# Design review: an antibody Fv against a Bacilli acetyltransferase

Target, an acetyltransferase from Bacilli (possibly a single domain of it): MDYVINNLLPSHEALQELYLSVGWHIYVARNKNMQLLLKNAYTYVTAWHDEQLIGLCRVISDGLTIAYIQDILIRPEFQNKGLGSHLIKDISQQLEGMRQIVLITDATSETIAFYKANQLKVLDE

Starting Fv: VH: QVQLQQSGAELVRPGTSVKVSCKASGYTFTRFYMEWIKQRPGQGLEWIGVIDPSEGEINYNEKFRVKATLTADKSSSTAYMQLSSLTSDDSAVYFCARGQFNYWGQGTLVTVSA VL: DIVMTQAAPSVPVTPGESVSISCRSSKSLNPGRNIVSVFWFLQRPGQSPQVLIYRASYRFSGVPDRFSGSGSGTAFTLRISRVEAEDVGVYYCMQYNGTTGTFGSGTRLEIK

Backbone model:
Amino acid sequence: MDYVINNLLPSHEALQELYLSVGWHIYVARNKNMQLLLKNAYTYVTAWHDEQLIGLCRVISDGLTIAYIQDILIRPEFQNKGLGSHLIKDISQQLEGMRQIVLITDATSETIAFYKANQLKVLDE
Amino acid sequence: QVQLQQSGAELVRPGTSVKVSCKASGYTFTRFYMEWIKQRPGQGLEWIGVIDPSEGEINYNEKFRVKATLTADKSSSTAYMQLSSLTSDDSAVYFCARGQFNYWGQGTLVTVSA
Amino acid sequence: DIVMTQAAPSVPVTPGESVSISCRSSKSLNPGRNIVSVFWFLQRPGQSPQVLIYRASYRFSGVPDRFSGSGSGTAFTLRISRVEAEDVGVYYCMQYNGTTGTFGSGTRLEIK
């Protein structure tokens, strides 16, 4: 599956479609300008297939010691095909030198398996 | 196939306005920003501004905030740039470019002549 | 306001050789707060600009691998190996964060 990873800003509609595709309706309902989620992030990456936004990862950080991976979103039809690992790898390279990289996510068995496959550990097991 | 087709050359008088169009095809118009860039003859590129055609958010280069007005028409998949109060400094080729800058229109020559 | 400076207005090169084109920013452009991408473009005579590089070092699809970008902070370089006649034109760097952008002044590549 061919896709491109870059850091250019998607339109509001493209972001809205991605968030809705993974069931994150609260982000869509609360944000009239979804580009602000990326504009105000410490860093982000976006993934594209056939001109469609299919994934993103965004980070909140002080830029010095700690970084929070806030969102990792992948359209359902592109999940479990290595894209999530590619996004994490790209972001981890950008965050080289951070003392701590933290992810806060729901604790579903699929989510936990995904992050364990990417060499992250679940805290407070 | 992604294409950005711009309107034809304009010869206009100082003090008037001109509106350049950029018709998009081959992709979903509302999923990408549309950028506008100026190039005076024999000179470099200047970024004018960007519009999100899905909801109409616009960000201008401060130099062009009064000079240029960006709009978009979703029903025709067309972005527009209007230049007001034209002077000879506005004589240039104007480009539209889709977000990611991987597709550009062919350019529209605007010549302001007394 | 971020200024992008291309100190060389032109660079001569012999076909088949390599050349580097430099671009400097007035402020550090490291990834992070105020996400910024550094682009490189080629404008061939009579044509619209063509993007070559994004994020300082990544090639767009379809761009030959003899084009490579590097740099961080305030200093960025486009390297063209094995220069061909079709590479003639003006090369621009650009910083862009999705809401504002600034081009460098351009560097003309001239083949002897």

The site includes the target's N7–S11 loop, the strand before it (I5, N6) and the helix after it (H12, E13, A14, E17). Nearby lie helical Q35, K39 and Q94, strand residues Y42–V45 and W48, and loop residues A41 and E51.

Binder residues always carry VH or VL, and unprefixed residues belong to the target. Numbering runs sequentially along each chain, with no antibody numbering scheme. All structures and binding outcomes here are computed, and none has been checked by experiment.

## 1. VL T99Q

With VL T99Q, the binder is predicted to grip the target less well than the starting design. The substitution puts a longer polar side chain in CDR-L3. Neither version can be placed reliably on the target, so no contacts explain the drop. The starting design stays.

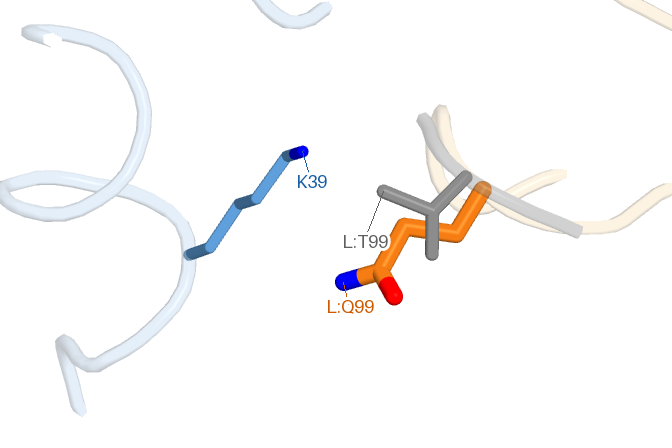
VL T99Q near target K39, with the old side chain in gray, the new one in orange and target residues in blue. In every panel, a dashed line is a polar contact in that particular model; the discussion ignores those that don't recur across predictions.

## 2. VL F39Y

Variant VL F39Y has lower predicted affinity than the starting design. It adds a hydroxyl to an aromatic ring in CDR-L1, but the binding mode remains uncertain and offers no structural explanation. The substitution is dropped.

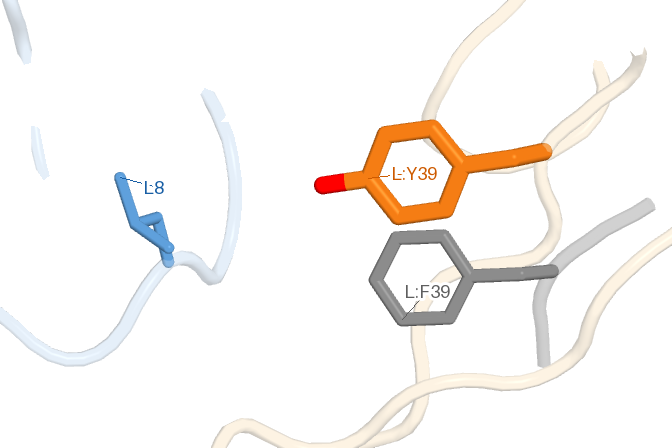
VL F39Y with target L8.

## 3. VL R33P + G98Y

VL R33P + G98Y greatly improves predicted affinity. The Fv now settles into a defined position, with VL Y98 in CDR-L3 resting against L9 and VL P33 in CDR-L1 just grazing Y42.

Tyrosine offers the leucine a broad nonpolar face that glycine lacks, while proline removes a positive charge and restricts its loop. Either could contribute, since they arrive together. Both are carried forward in the best design so far.

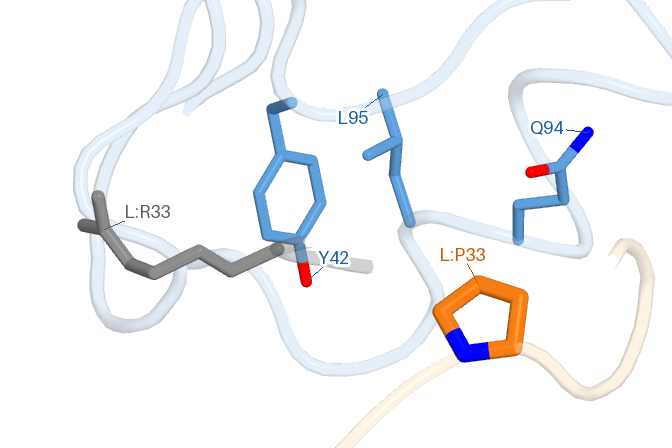
VL R33P with target Y42, Q94 and L95, the old binder superimposed on the new pose.

## 4. VH S54T + VL G32Q

With VH S54T + VL G32Q, the modelled grip is far weaker. Beforehand, VH S54 in CDR-H2 lies against E13 and hydrogen-bonds to the backbone of H12 and E13, while VL G32 in CDR-L1 brushes Y42. Afterwards, the Fv has no dependable placement.

Threonine's extra methyl may crowd the start of the target helix, or glutamine may disturb a loop shape that suits glycine. The pair cannot separate these possibilities, and neither substitution is kept.

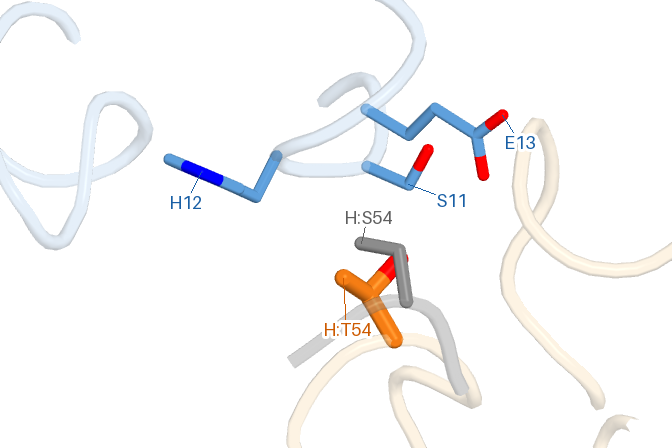
VH S54T with target S11, H12 and E13.

## 5. VL I35N

Variant VL I35N has higher predicted affinity than the best design so far. In CDR-L1, VL I35 sits against T43, whereas VL N35 contacts Y44 and hydrogen-bonds to the backbone of K39. Elsewhere, VH E57 gains a hydrogen bond to Q35 and VL R55 loses one to N7.

An amide can pair with exposed backbone as isoleucine's side chain cannot, which plausibly suits this edge of the site. The substitution is carried forward.

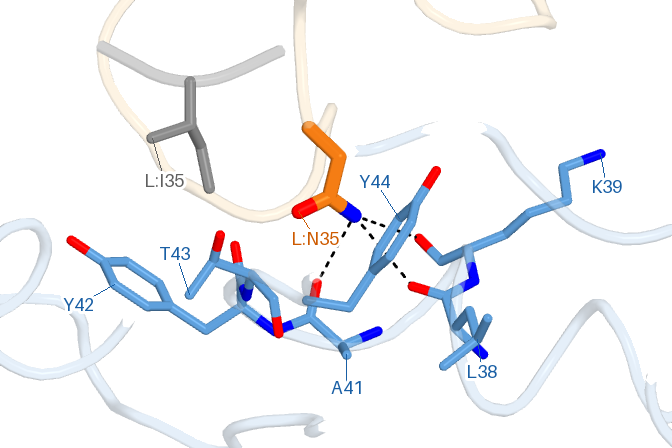
VL I35N with target L38, K39 and A41–Y44, the old binder superimposed on the new pose.

## 6. VH E55D + VL Y98G

VH E55D + VL Y98G weakens predicted affinity. VH E55 in CDR-H2 leans on H12, but the shorter aspartate only skims H12 and Q35. VL Y98 both covers L9 and hydrogen-bonds to its backbone, and glycine keeps no lasting contact.

VH R31 also loses its backbone-to-backbone bond with S11 and its contact with A14, and VH F32 leaves L8. New hydrogen bonds from VL N35 to T43 and from VL V36 and VL S37 to N7 evidently do not compensate. A looser hold on L8–S11 is a plausible cause, though neither substitution can be blamed alone. Both are dropped.

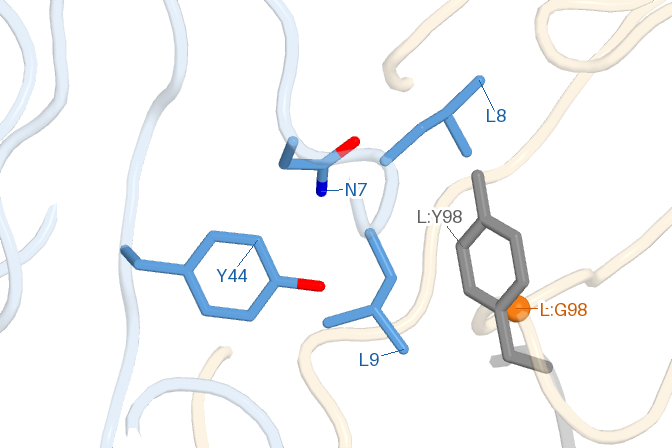
VL Y98G with target N7, L8, L9 and Y44.

## 7. VH R31H

With VH R31H, the binder is predicted to grip the target better. Both residues at this CDR-H1 position use their backbone to hydrogen-bond with S11, and both contact A14. Histidine trades arginine's salt bridge with E17 for hydrogen bonds to E13 and E17, and also nestles against E13. Framework residue VH V2 gains contact with E51.

The compact ring seems to fit this acidic helix face better than the long, flexible arginine, even without the salt bridge. This becomes the best design so far.

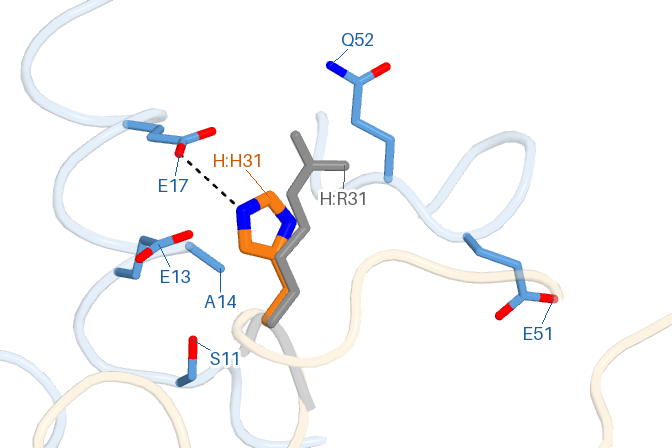
VH R31H with target S11, E13, A14, E17, E51 and Q52.

## 8. VH Y103N

Variant VH Y103N has predicted affinity similar to the best design so far. The CDR-H3 tyrosine only fringes E51, and asparagine makes no persistent contact, so there appears to be little to lose here. VH Y103 stays.

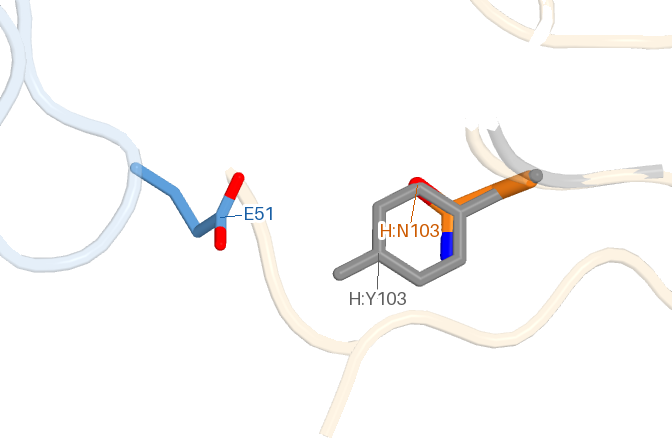
VH Y103N with target E51.

## 9. VH Q100G + VL Y98H

VH Q100G + VL Y98H leaves predicted affinity essentially unchanged. VH Q100 in CDR-H3 hydrogen-bonds to N7 and sits against L8, while glycine retains only a faint touch on L8. VL H98 still covers L9 but lacks tyrosine's bond to its backbone. VL N35 picks up contact with N7.

Those lost hydrogen bonds appear dispensable, and a ring against L9 may be what counts, although the two substitutions could offset each other. Neither is adopted.

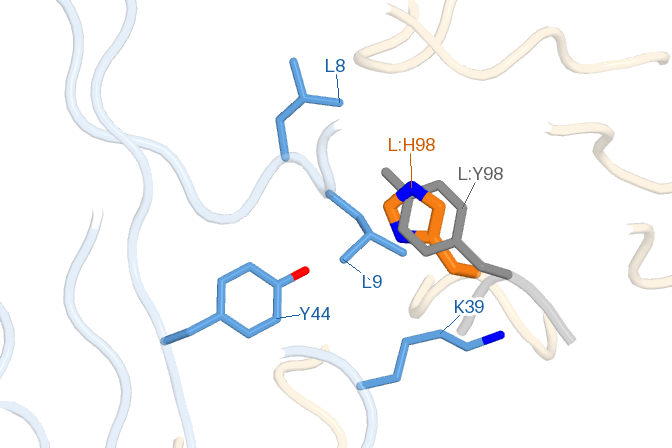
VL Y98H with target L8, L9, K39 and Y44.

## 10. VL T99N

With VL T99N, the expected grip is weaker. The local change is modest: threonine glances off K39, and asparagine off L9. Farther away, VH H31 loses its backbone-to-backbone bond with S11, VH F32 leaves L8, and VH Q100 loses its bond to N7. Hydrogen bonds appear from VH Y33 and VH D52 to Q35, and from the VL V36 backbone to N7.

As in design 6, a predicted loss accompanies poorer contact with L8 and S11. Since glutamine also fares worse here, threonine may help shape CDR-L3. It stays.

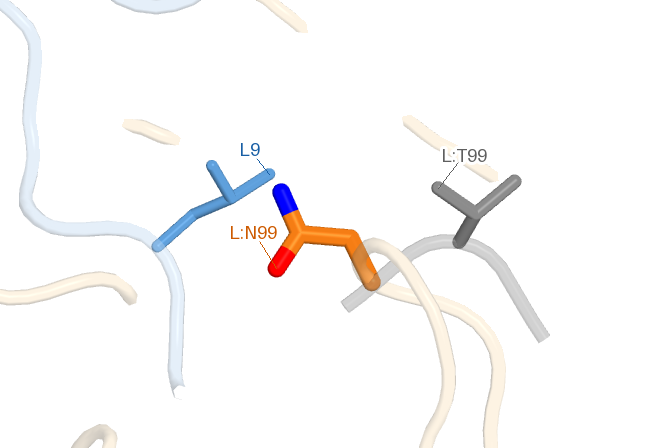
VL T99N with target L9, the old binder superimposed on the new pose.

## 11. VH Y33Q + G99S

Variant VH Y33Q + G99S roughly matches the best design so far in predicted affinity. VH Y33 in CDR-H1 spreads across L9, P10 and S11, whereas glutamine hydrogen-bonds to Q35. VH D52 also gains contact and a hydrogen bond with Q35. In CDR-H3, VH G99 and VH S99 both just reach L8.

Polar contacts with Q35 may make up for the missing ring. The pair is not carried forward.

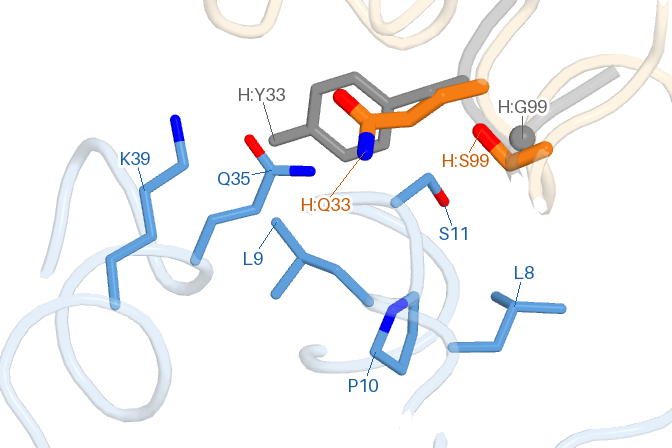
VH Y33Q + G99S with target L8–S11, Q35 and K39.

## 12. VH E55S

VH E55S leaves modelled affinity about where it is. Serine rests against H12 as glutamate does, so neither length nor negative charge seems necessary. This points toward VL Y98G as the problem in design 6, though aspartate itself is untested alone. VH E55 stays.

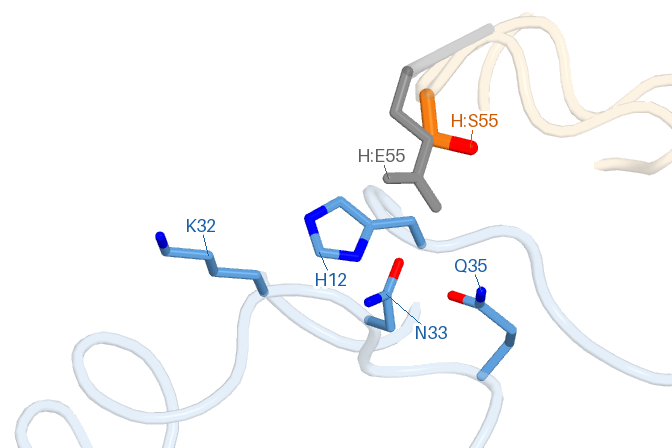
VH E55S with target H12, K32, N33 and Q35.

## 13. VH Y33Q

With VH Y33Q alone, the predicted grip is about the same. Tyrosine's contact with L9–S11 again gives way to hydrogen bonds from VH Q33 and VH D52 to Q35. The exchange therefore does not depend on VH G99S, which appears to add little in design 11. Tyrosine is retained.

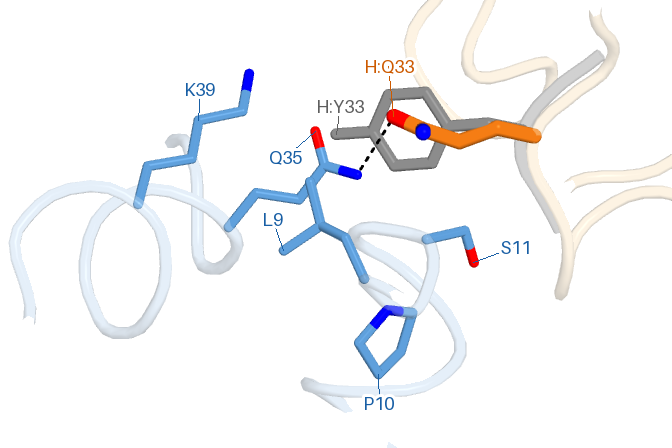
VH Y33Q with target L9, P10, S11, Q35 and K39.

## 14. VL P33E

Variant VL P33E is close to the best design so far in predicted affinity. Proline now only skirts K39 and A41, and glutamate forms no stable contact. Elsewhere, VH Y33 gains a hydrogen bond to Q35.

Proline's rigidity seems unnecessary at this stage. That makes VL G98Y the likelier contributor in design 3, although removing arginine may also have helped. VL P33 stays.

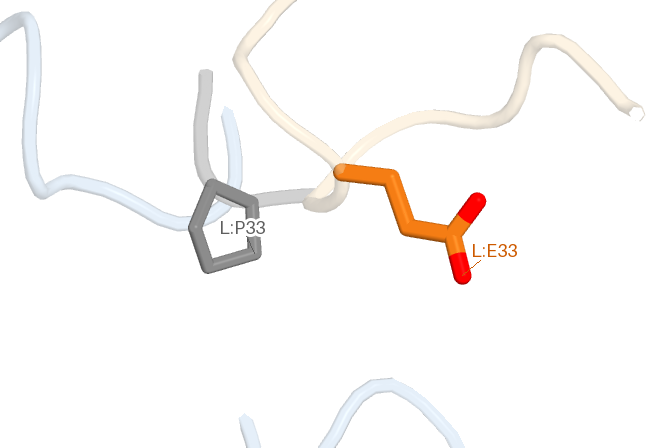
VL P33E, the old binder superimposed on the new pose, with no target residue near enough to draw.

## 15. VH D52G

VH D52G sharply weakens predicted affinity. The CDR-H2 aspartate sits against S11 and hydrogen-bonds to the backbone of H12, and with glycine the binding mode becomes uncertain altogether.

Backbone NH groups at the start of a helix lack partners within it, making a short carboxylate a natural match. Glycine probably removes this anchor and may loosen the loop too. Aspartate stays.

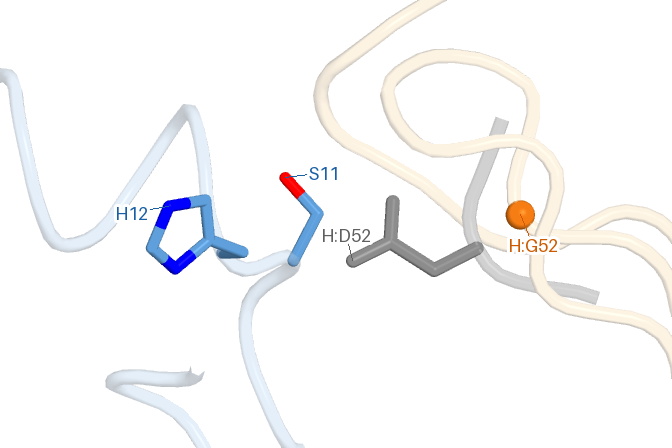
VH D52G with target S11 and H12.

## 16. VH S54G

With VH S54G, the binder is predicted to grip the target less well. Serine lies against E13 and hydrogen-bonds to its backbone, while glycine holds no consistent contact. The hydroxyl probably helps VH D52 cap the helix. Threonine also has a hydroxyl, so the loss in design 4 presumably comes from its bulk or from VL G32Q. Serine stays.

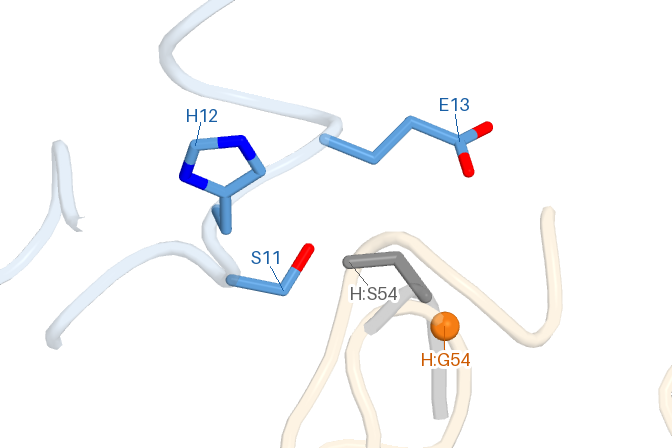
VH S54G with target S11, H12 and E13.

## The best design and what the target wants

The best overall is design 7, carrying VH R31H and VL R33P + I35N + G98Y. Its interface is modelled with confidence, and its predicted affinity is far above that of the start.

Final Fv: VH: QVQLQQSGAELVRPGTSVKVSCKASGYTFTHFYMEWIKQRPGQGLEWIGVIDPSEGEINYNEKFRVKATLTADKSSSTAYMQLSSLTSDDSAVYFCARGQFNYWGQGTLVTVSA VL: DIVMTQAAPSVPVTPGESVSISCRSSKSLNPGPNNVSVFWFLQRPGQSPQVLIYRASYRFSGVPDRFSGSGSGTAFTLRISRVEAEDVGVYYCMQYNYTTGTFGSGTRLEIK

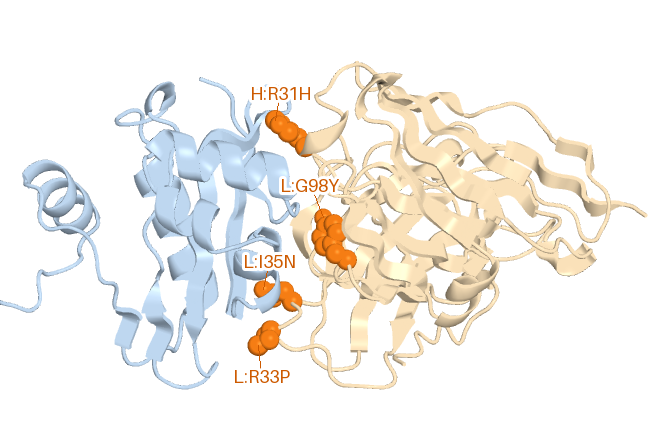
The whole final complex, with the target in pale blue, the binder in pale orange and side chains that differ from the start as orange spheres.

The predictions favor a binder centred on L8–S11 and the start of the following helix. Short hydrogen-bond acceptors should meet the backbone of H12 and E13, as VH D52 and VH S54 do. Histidine is preferred to arginine at VH 31, bridging E13 and E17 while its backbone pairs with S11. L9 appears to want a ring at VL 98, either tyrosine or probably histidine.

At the other edge, the predictions favor a small amide over isoleucine at VL 35, which bonds to the A41 backbone in the final model. The backbones of VL G32 and VL N34 pair with Y42 and K39. VH F32 covers L8, W48 and E51, and salt bridges join VH E57 to K39 and VH R98 to E51, though no design tests these side chains directly.

VH 33, VH 55, VH 103 and VL 33 each tolerate the single substitution tried, and VH 99 and VH 100 look permissive within pairs. The predictions argue against glycine at VH 52 or VH 54 and amides at VL 99. More tentatively, they disfavor VL F39Y, glycine at VL 98 and the combination VH S54T + VL G32Q. Above all, they favor preserving the hold on L8–E13, since new hydrogen bonds elsewhere do not rescue the designs that loosen it at both L8 and S11.